Replacements in a minibinder against phosphoribosyl-AMP cyclohydrolase

An arginine flanked by two serines marks this site on bacterial phosphoribosyl-AMP cyclohydrolase. It sits in a loop beside strands bearing hydrophobic side chains, which an 86-residue minibinder meets mainly through its second and fourth helices. All structures and outcomes here are computed predictions, untested by experiment.

Target sequence: MSKLNYNDKGLIPAIIQDIDTGEVLMLGYMNKESLRLTLSTGDAWFFSRSRQELWHKGETSGNFIKVVEIRKDCEDNSLLVKARPMGPVCHTGNRNCFFQTLDGDD

Starting binder: SPAARAEREIKAEQAQARDIDELLRVVVKYHKLIPAGSAHMRSAKRVFEARARVLLRRKLGPGKDAEIEEEVSELATLFERVFRMQ

Each design makes replacements in the current lead, initially the starting binder, and is compared with it.

E71Y with M85Y, both in helix 4, gives a poorer predicted binder. Glu71 had formed a salt bridge with target Arg49, while Met85 lay against target Ile15, Gln17 and Val24. The design cannot be placed reliably, so the tyrosines' contacts are unknown.

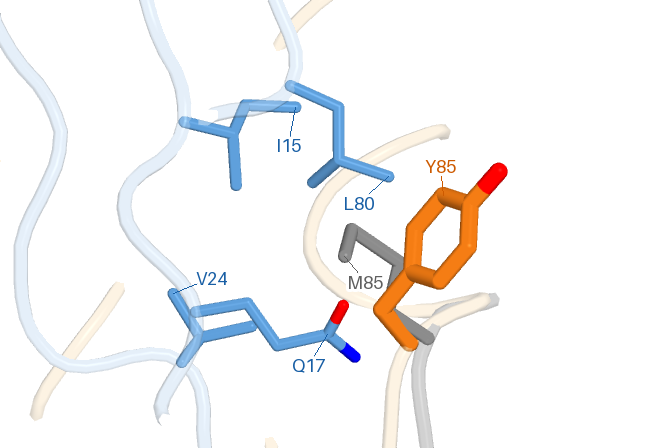
M85Y, overlaid on the earlier pose, with the old side chain gray, the new one orange and target Ile15, Gln17 and Val24 blue. Only one of the repeated predictions is pictured each time, with dashes for its possible hydrogen bonds; a bond that most other predictions lack is treated as absent in the text.

I20Q with L24Y, in helix 2, lowers predicted affinity. Ile20 had only grazed target Arg49, whereas Leu24 rested on target Leu27 and Tyr29. Tyrosine may crowd that patch, but no dependable pose confirms this.

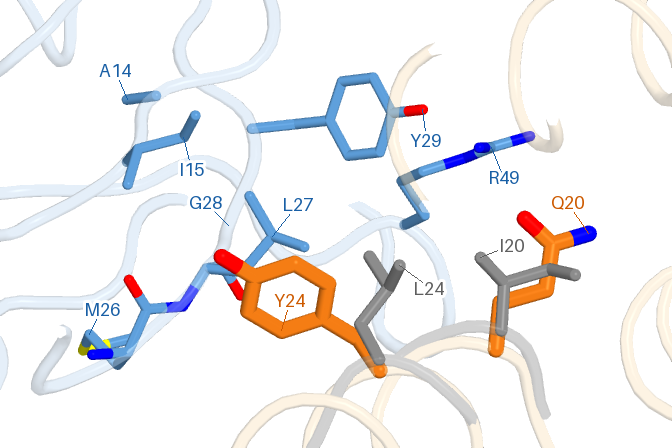
I20Q and L24Y, overlaid on the earlier pose, near target Leu27, Tyr29 and Arg49.

L78M with R81F, in helix 4, is predicted to destabilize the complex, and its placement is uncertain. Leu78 had covered target Pro13, Ile15 and Leu27. Arg81 had formed salt bridges with target Asp73 and Asp76, which phenylalanine cannot make.

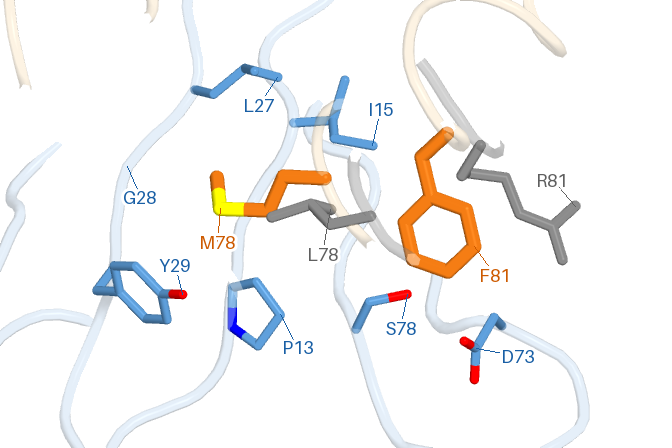
L78M and R81F near target Pro13, Ile15, Leu27 and Asp73.

Predicted affinity is lower with L24V and V28I. The original helix 2 pair spanned target Val24, Met26, Leu27 and Tyr29. The new pair remains hydrophobic yet yields no clear pose, suggesting that shape matters too.

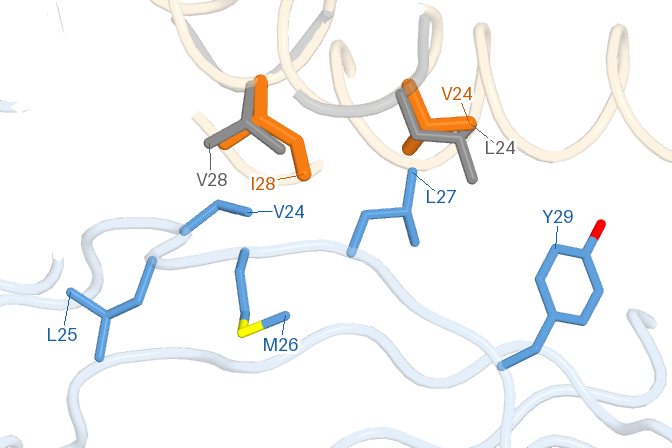
L24V and V28I, overlaid on the earlier pose, near target Val24, Leu27 and Tyr29.

H31D with M85P makes a poorer predicted binder, with no reliable placement. His31, in helix 2, and Met85 had both contacted target Val24. Aspartate may suit that nonpolar neighbour badly, and proline may disturb the end of helix 4.

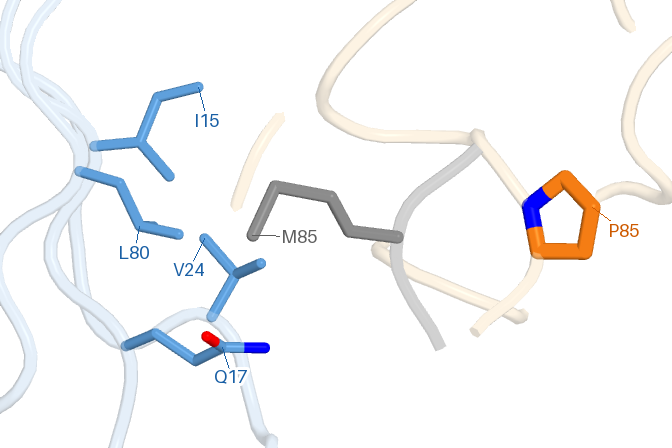
M85P, overlaid on the earlier pose, near target Ile15, Gln17 and Val24.

V28Y alone is predicted to destabilize the complex. Valine had nestled against target Val24, Met26 and Leu27. An aromatic ring is plausibly too large there, although its position is unresolved.

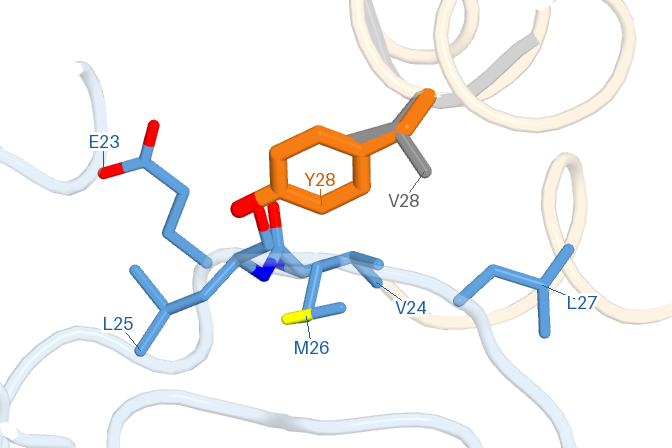
V28Y, overlaid on the earlier pose, near target Val24, Met26 and Leu27.

H31Y alone gives a far better predicted binder, which becomes the current lead. Tyrosine keeps histidine's packing against target Val24 and adds a hydrogen bond to that residue's backbone, probably thanks to its longer reach. Elsewhere, binder Glu74 gains contact with target Pro13.

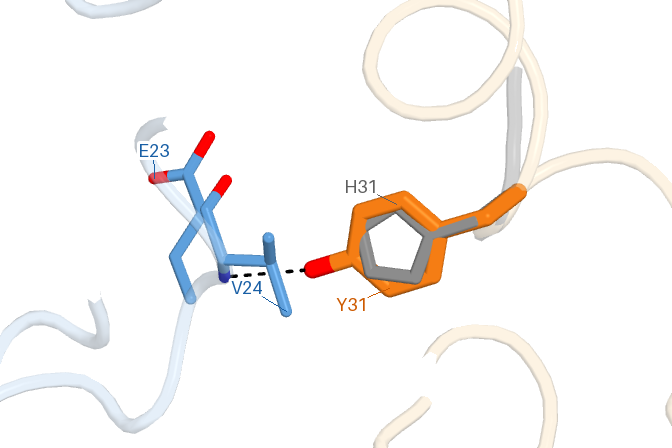
H31Y beside target Glu23 and Val24.

E74Q with M85V lowers predicted affinity. Glu74, in helix 4, had touched target Pro13 and hydrogen-bonded to target Tyr29, whereas glutamine merely brushes target Asn7. Valine keeps methionine's partners. Binder Asp21 also trades hydrogen bonds with target Arg49 and Ser50 for a salt bridge to that arginine, so lost polar contacts may be responsible.

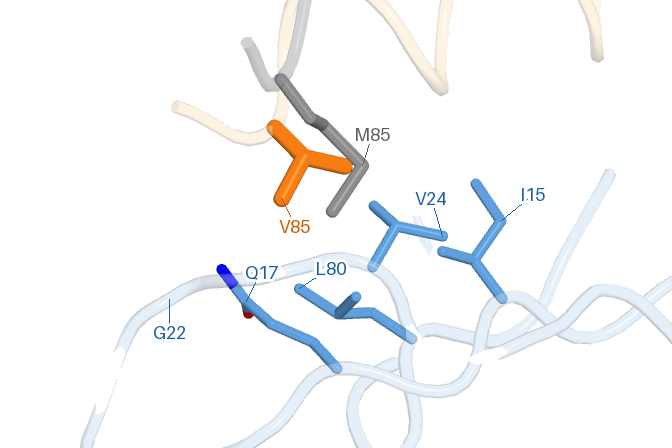
M85V beside target Ile15, Gln17 and Val24.

K32T, in helix 2, yields a poorer predicted binder. Lysine had just reached target Glu23, while threonine makes no lasting contact, and binder Ile20 loses its packing against target Arg49. A long, positive side chain may be useful near the glutamate.

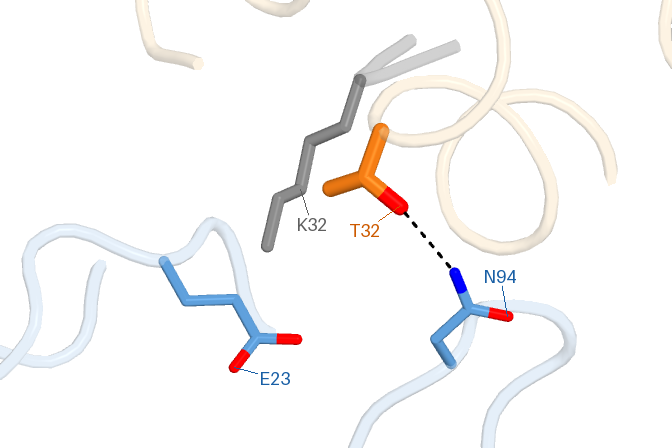
K32T near target Glu23 and Asn94.

With E71D and E74L, predicted affinity is much lower. Aspartate preserves the salt bridge to target Arg49. Leucine still meets target Pro13 but cannot hydrogen-bond to target Tyr29, and binder Val28 loses contact with target Val24. The missing bond is a plausible cause, though neither replacement is isolated.

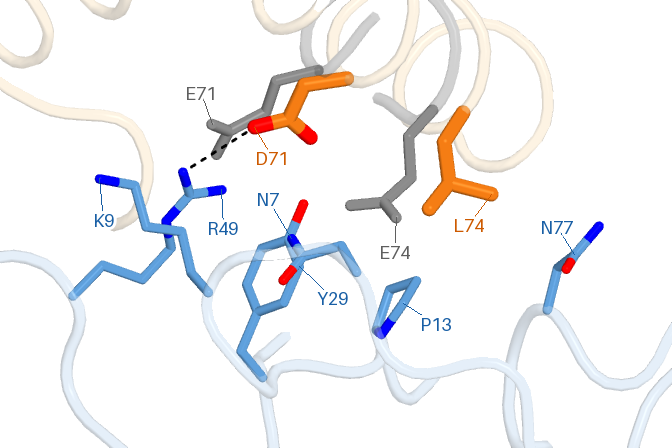
E71D and E74L near target Pro13, Tyr29 and Arg49.

L24M with L78F is predicted to destabilize the complex greatly. The two leucines had covered the target's hydrophobic strands, including Ile15 and Leu27. Longer or bulkier side chains may fit poorly there, but no trustworthy pose emerges.

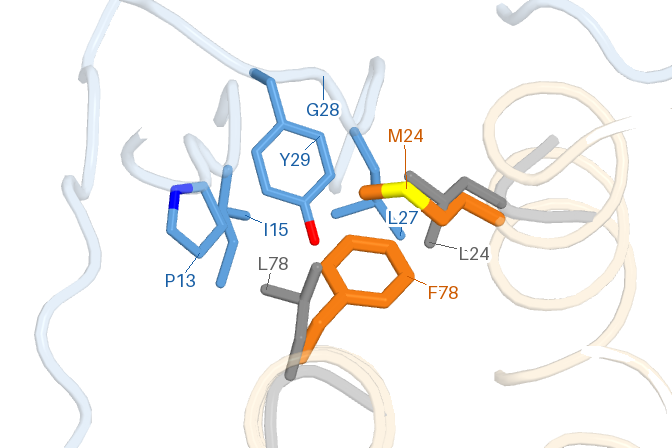
L24M and L78F, overlaid on the earlier pose, near target Pro13, Ile15, Leu27 and Tyr29.

T77Y, in helix 4, leaves predicted affinity about the same and is not kept. Threonine had rested against target Asp76, while tyrosine only skims target Asp73 and Ser78, apparently gaining little from its size.

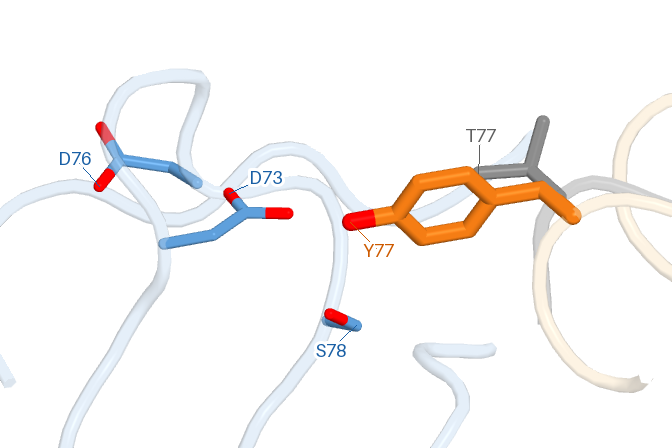
T77Y near target Asp73, Asp76 and Ser78.

E70R with T77A is predicted to stabilize the complex, and both join the current lead. Glu70, in helix 4, had placed a negative charge near target Asp8, and arginine turns that likely repulsion into a salt bridge. Alanine retains only faint contact with target Asp76. The charge reversal is an appealing explanation, but it is not tested alone.

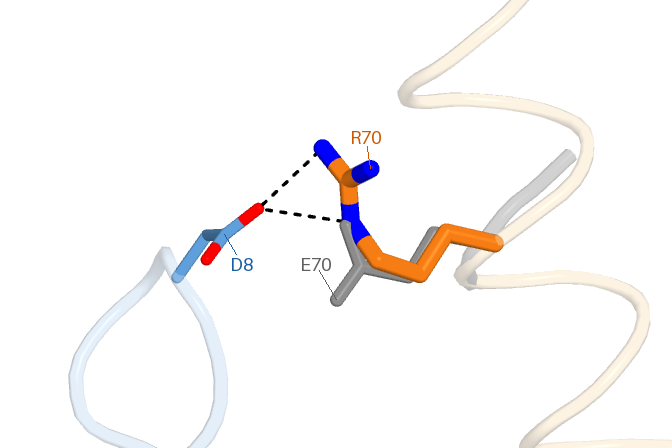
E70R beside target Asp8.

K59A with R84N gives a better predicted binder, and both are carried forward. Lys59, in helix 3, had hydrogen-bonded to the backbone of target Arg49, and Arg84, in helix 4, had paired with target Asp76. Neither new residue holds a contact, although binder Glu67 now packs against target Asp8. The contacts do not readily explain the gain, but removing a positive charge near the target's arginine may help.

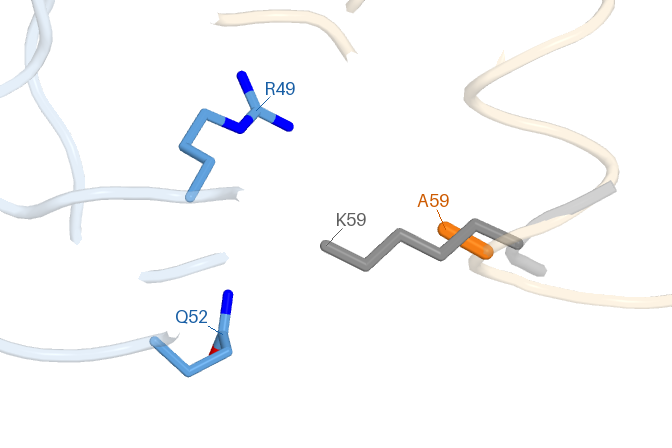
K59A near target Arg49 and Gln52.

R81K leaves predicted affinity essentially unchanged and is not adopted. Lysine keeps the packing against target Ile15 and the salt bridge to target Asp73, exchanging a hydrogen bond with target Ser78 for a bridge to target Asp76. Either long, positive side chain seems adequate.

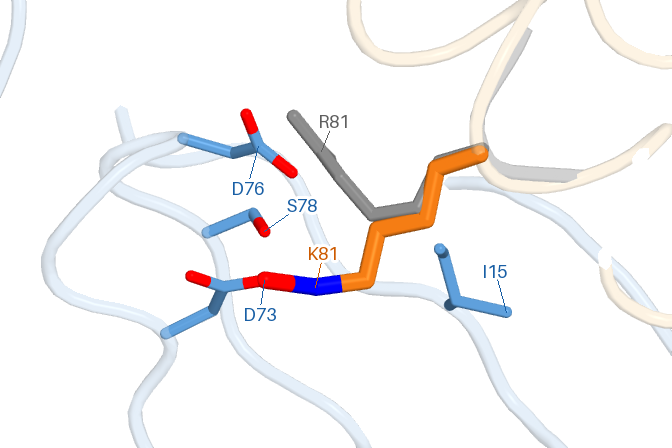
R81K beside target Ile15, Asp73, Asp76 and Ser78.

E74Y produces a far poorer predicted binder. Tyrosine retains contact with target Pro13 and bonds to the backbone of target Asn77, but gives up glutamate's hydrogen bonds to target Asn7 and Tyr29. Binder Asp21 also loses hydrogen bonds to target Ser48 and Arg49, suggesting that the ring shifts the binder at a cost that new contacts elsewhere do not repay.

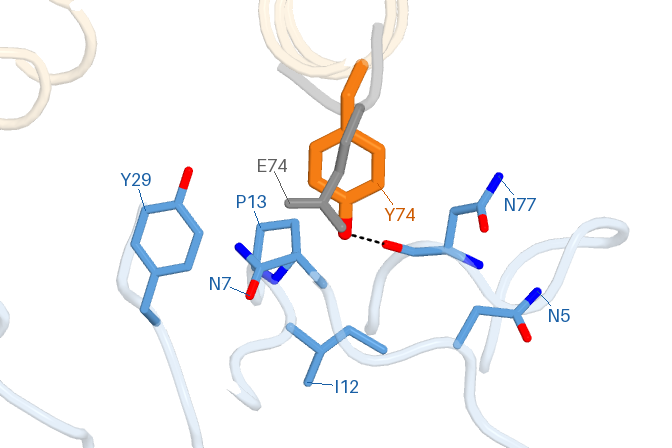
E74Y near target Asn7, Pro13, Tyr29 and Asn77.

D21S with K32S sharply lowers predicted affinity and leaves the pose undetermined. Asp21, in helix 2, had hydrogen-bonded to target Ser48, Ser50 and the Arg49 backbone, while Lys32 had a salt bridge with target Glu23. Short, neutral serines probably cannot fill these roles, though their separate costs are unknown.

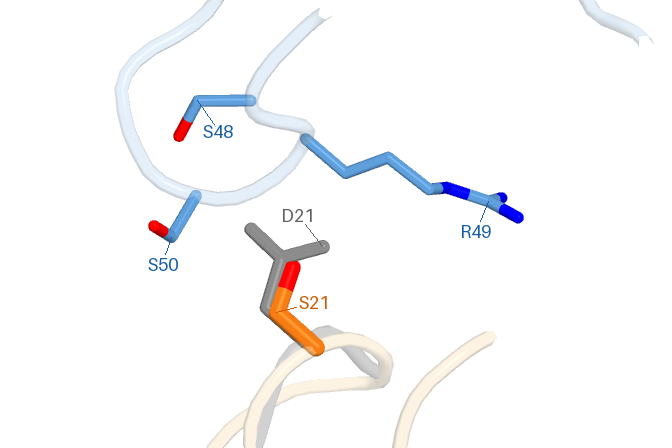
D21S, overlaid on the earlier pose, near target Ser48, Arg49 and Ser50.

E71Y, now alone, is predicted to destabilize the complex severely. Glu71 had bridged target Lys9 and Arg49, and the new design has no reliable placement. Lost charge, added bulk or both may be responsible, consistent with the earlier result alongside M85Y.

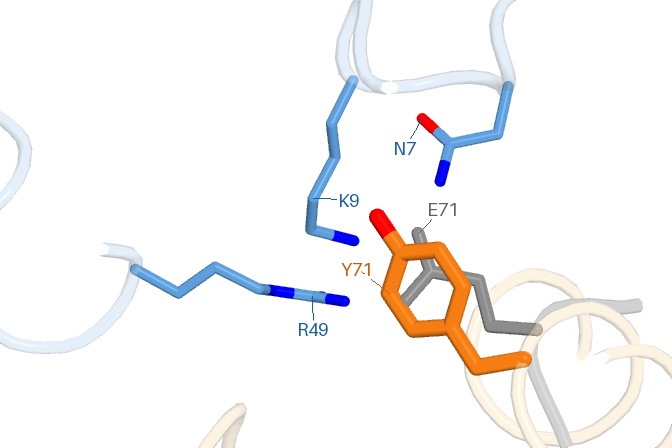
E71Y, overlaid on the earlier pose, near target Asn7, Lys9 and Arg49.

The best design overall carries H31Y, K59A, E70R, T77A and R84N. It is a far better predicted binder than the starting design, with a confidently modelled interface.

Final binder: SPAARAEREIKAEQAQARDIDELLRVVVKYYKLIPAGSAHMRSAKRVFEARARVLLRRALGPGKDAEIEREVSELAALFERVFNMQ

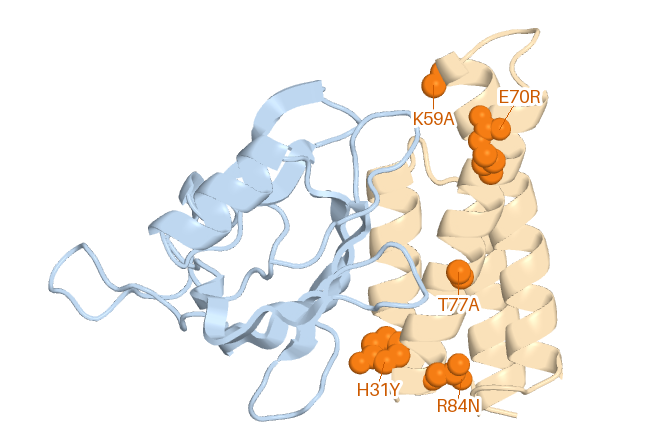
The final complex, with the target pale blue, the binder pale orange and side chains that differ from the start as orange spheres.

The predictions favor a centre of moderately sized hydrophobic side chains, with binder Leu24, Val28, Leu75, Leu78, Val82 and Met85 covering the target's strands. Beside them, they favor tyrosine at binder position 31, where it reaches the backbone of target Val24.

Around this centre, the favored binder matches the target's polar groups. Its Asp21 engages the target's serine-flanked arginine, its Glu71 pairs with target Lys9 and Arg49, and its Glu74 hydrogen-bonds to target Asn7 and Tyr29. Long, positive side chains at binder positions 32, 70 and 81 face target Glu23, Asp8 and Asp73, respectively, whereas positions 59, 77 and 84 need little contact. Although several replacements are tested only in pairs, the predictions argue against aromatic bulk at binder positions 24, 28 and 78, against neutralizing the acids at 21, 71 and 74, and against removing the positive charge at 32 or 81.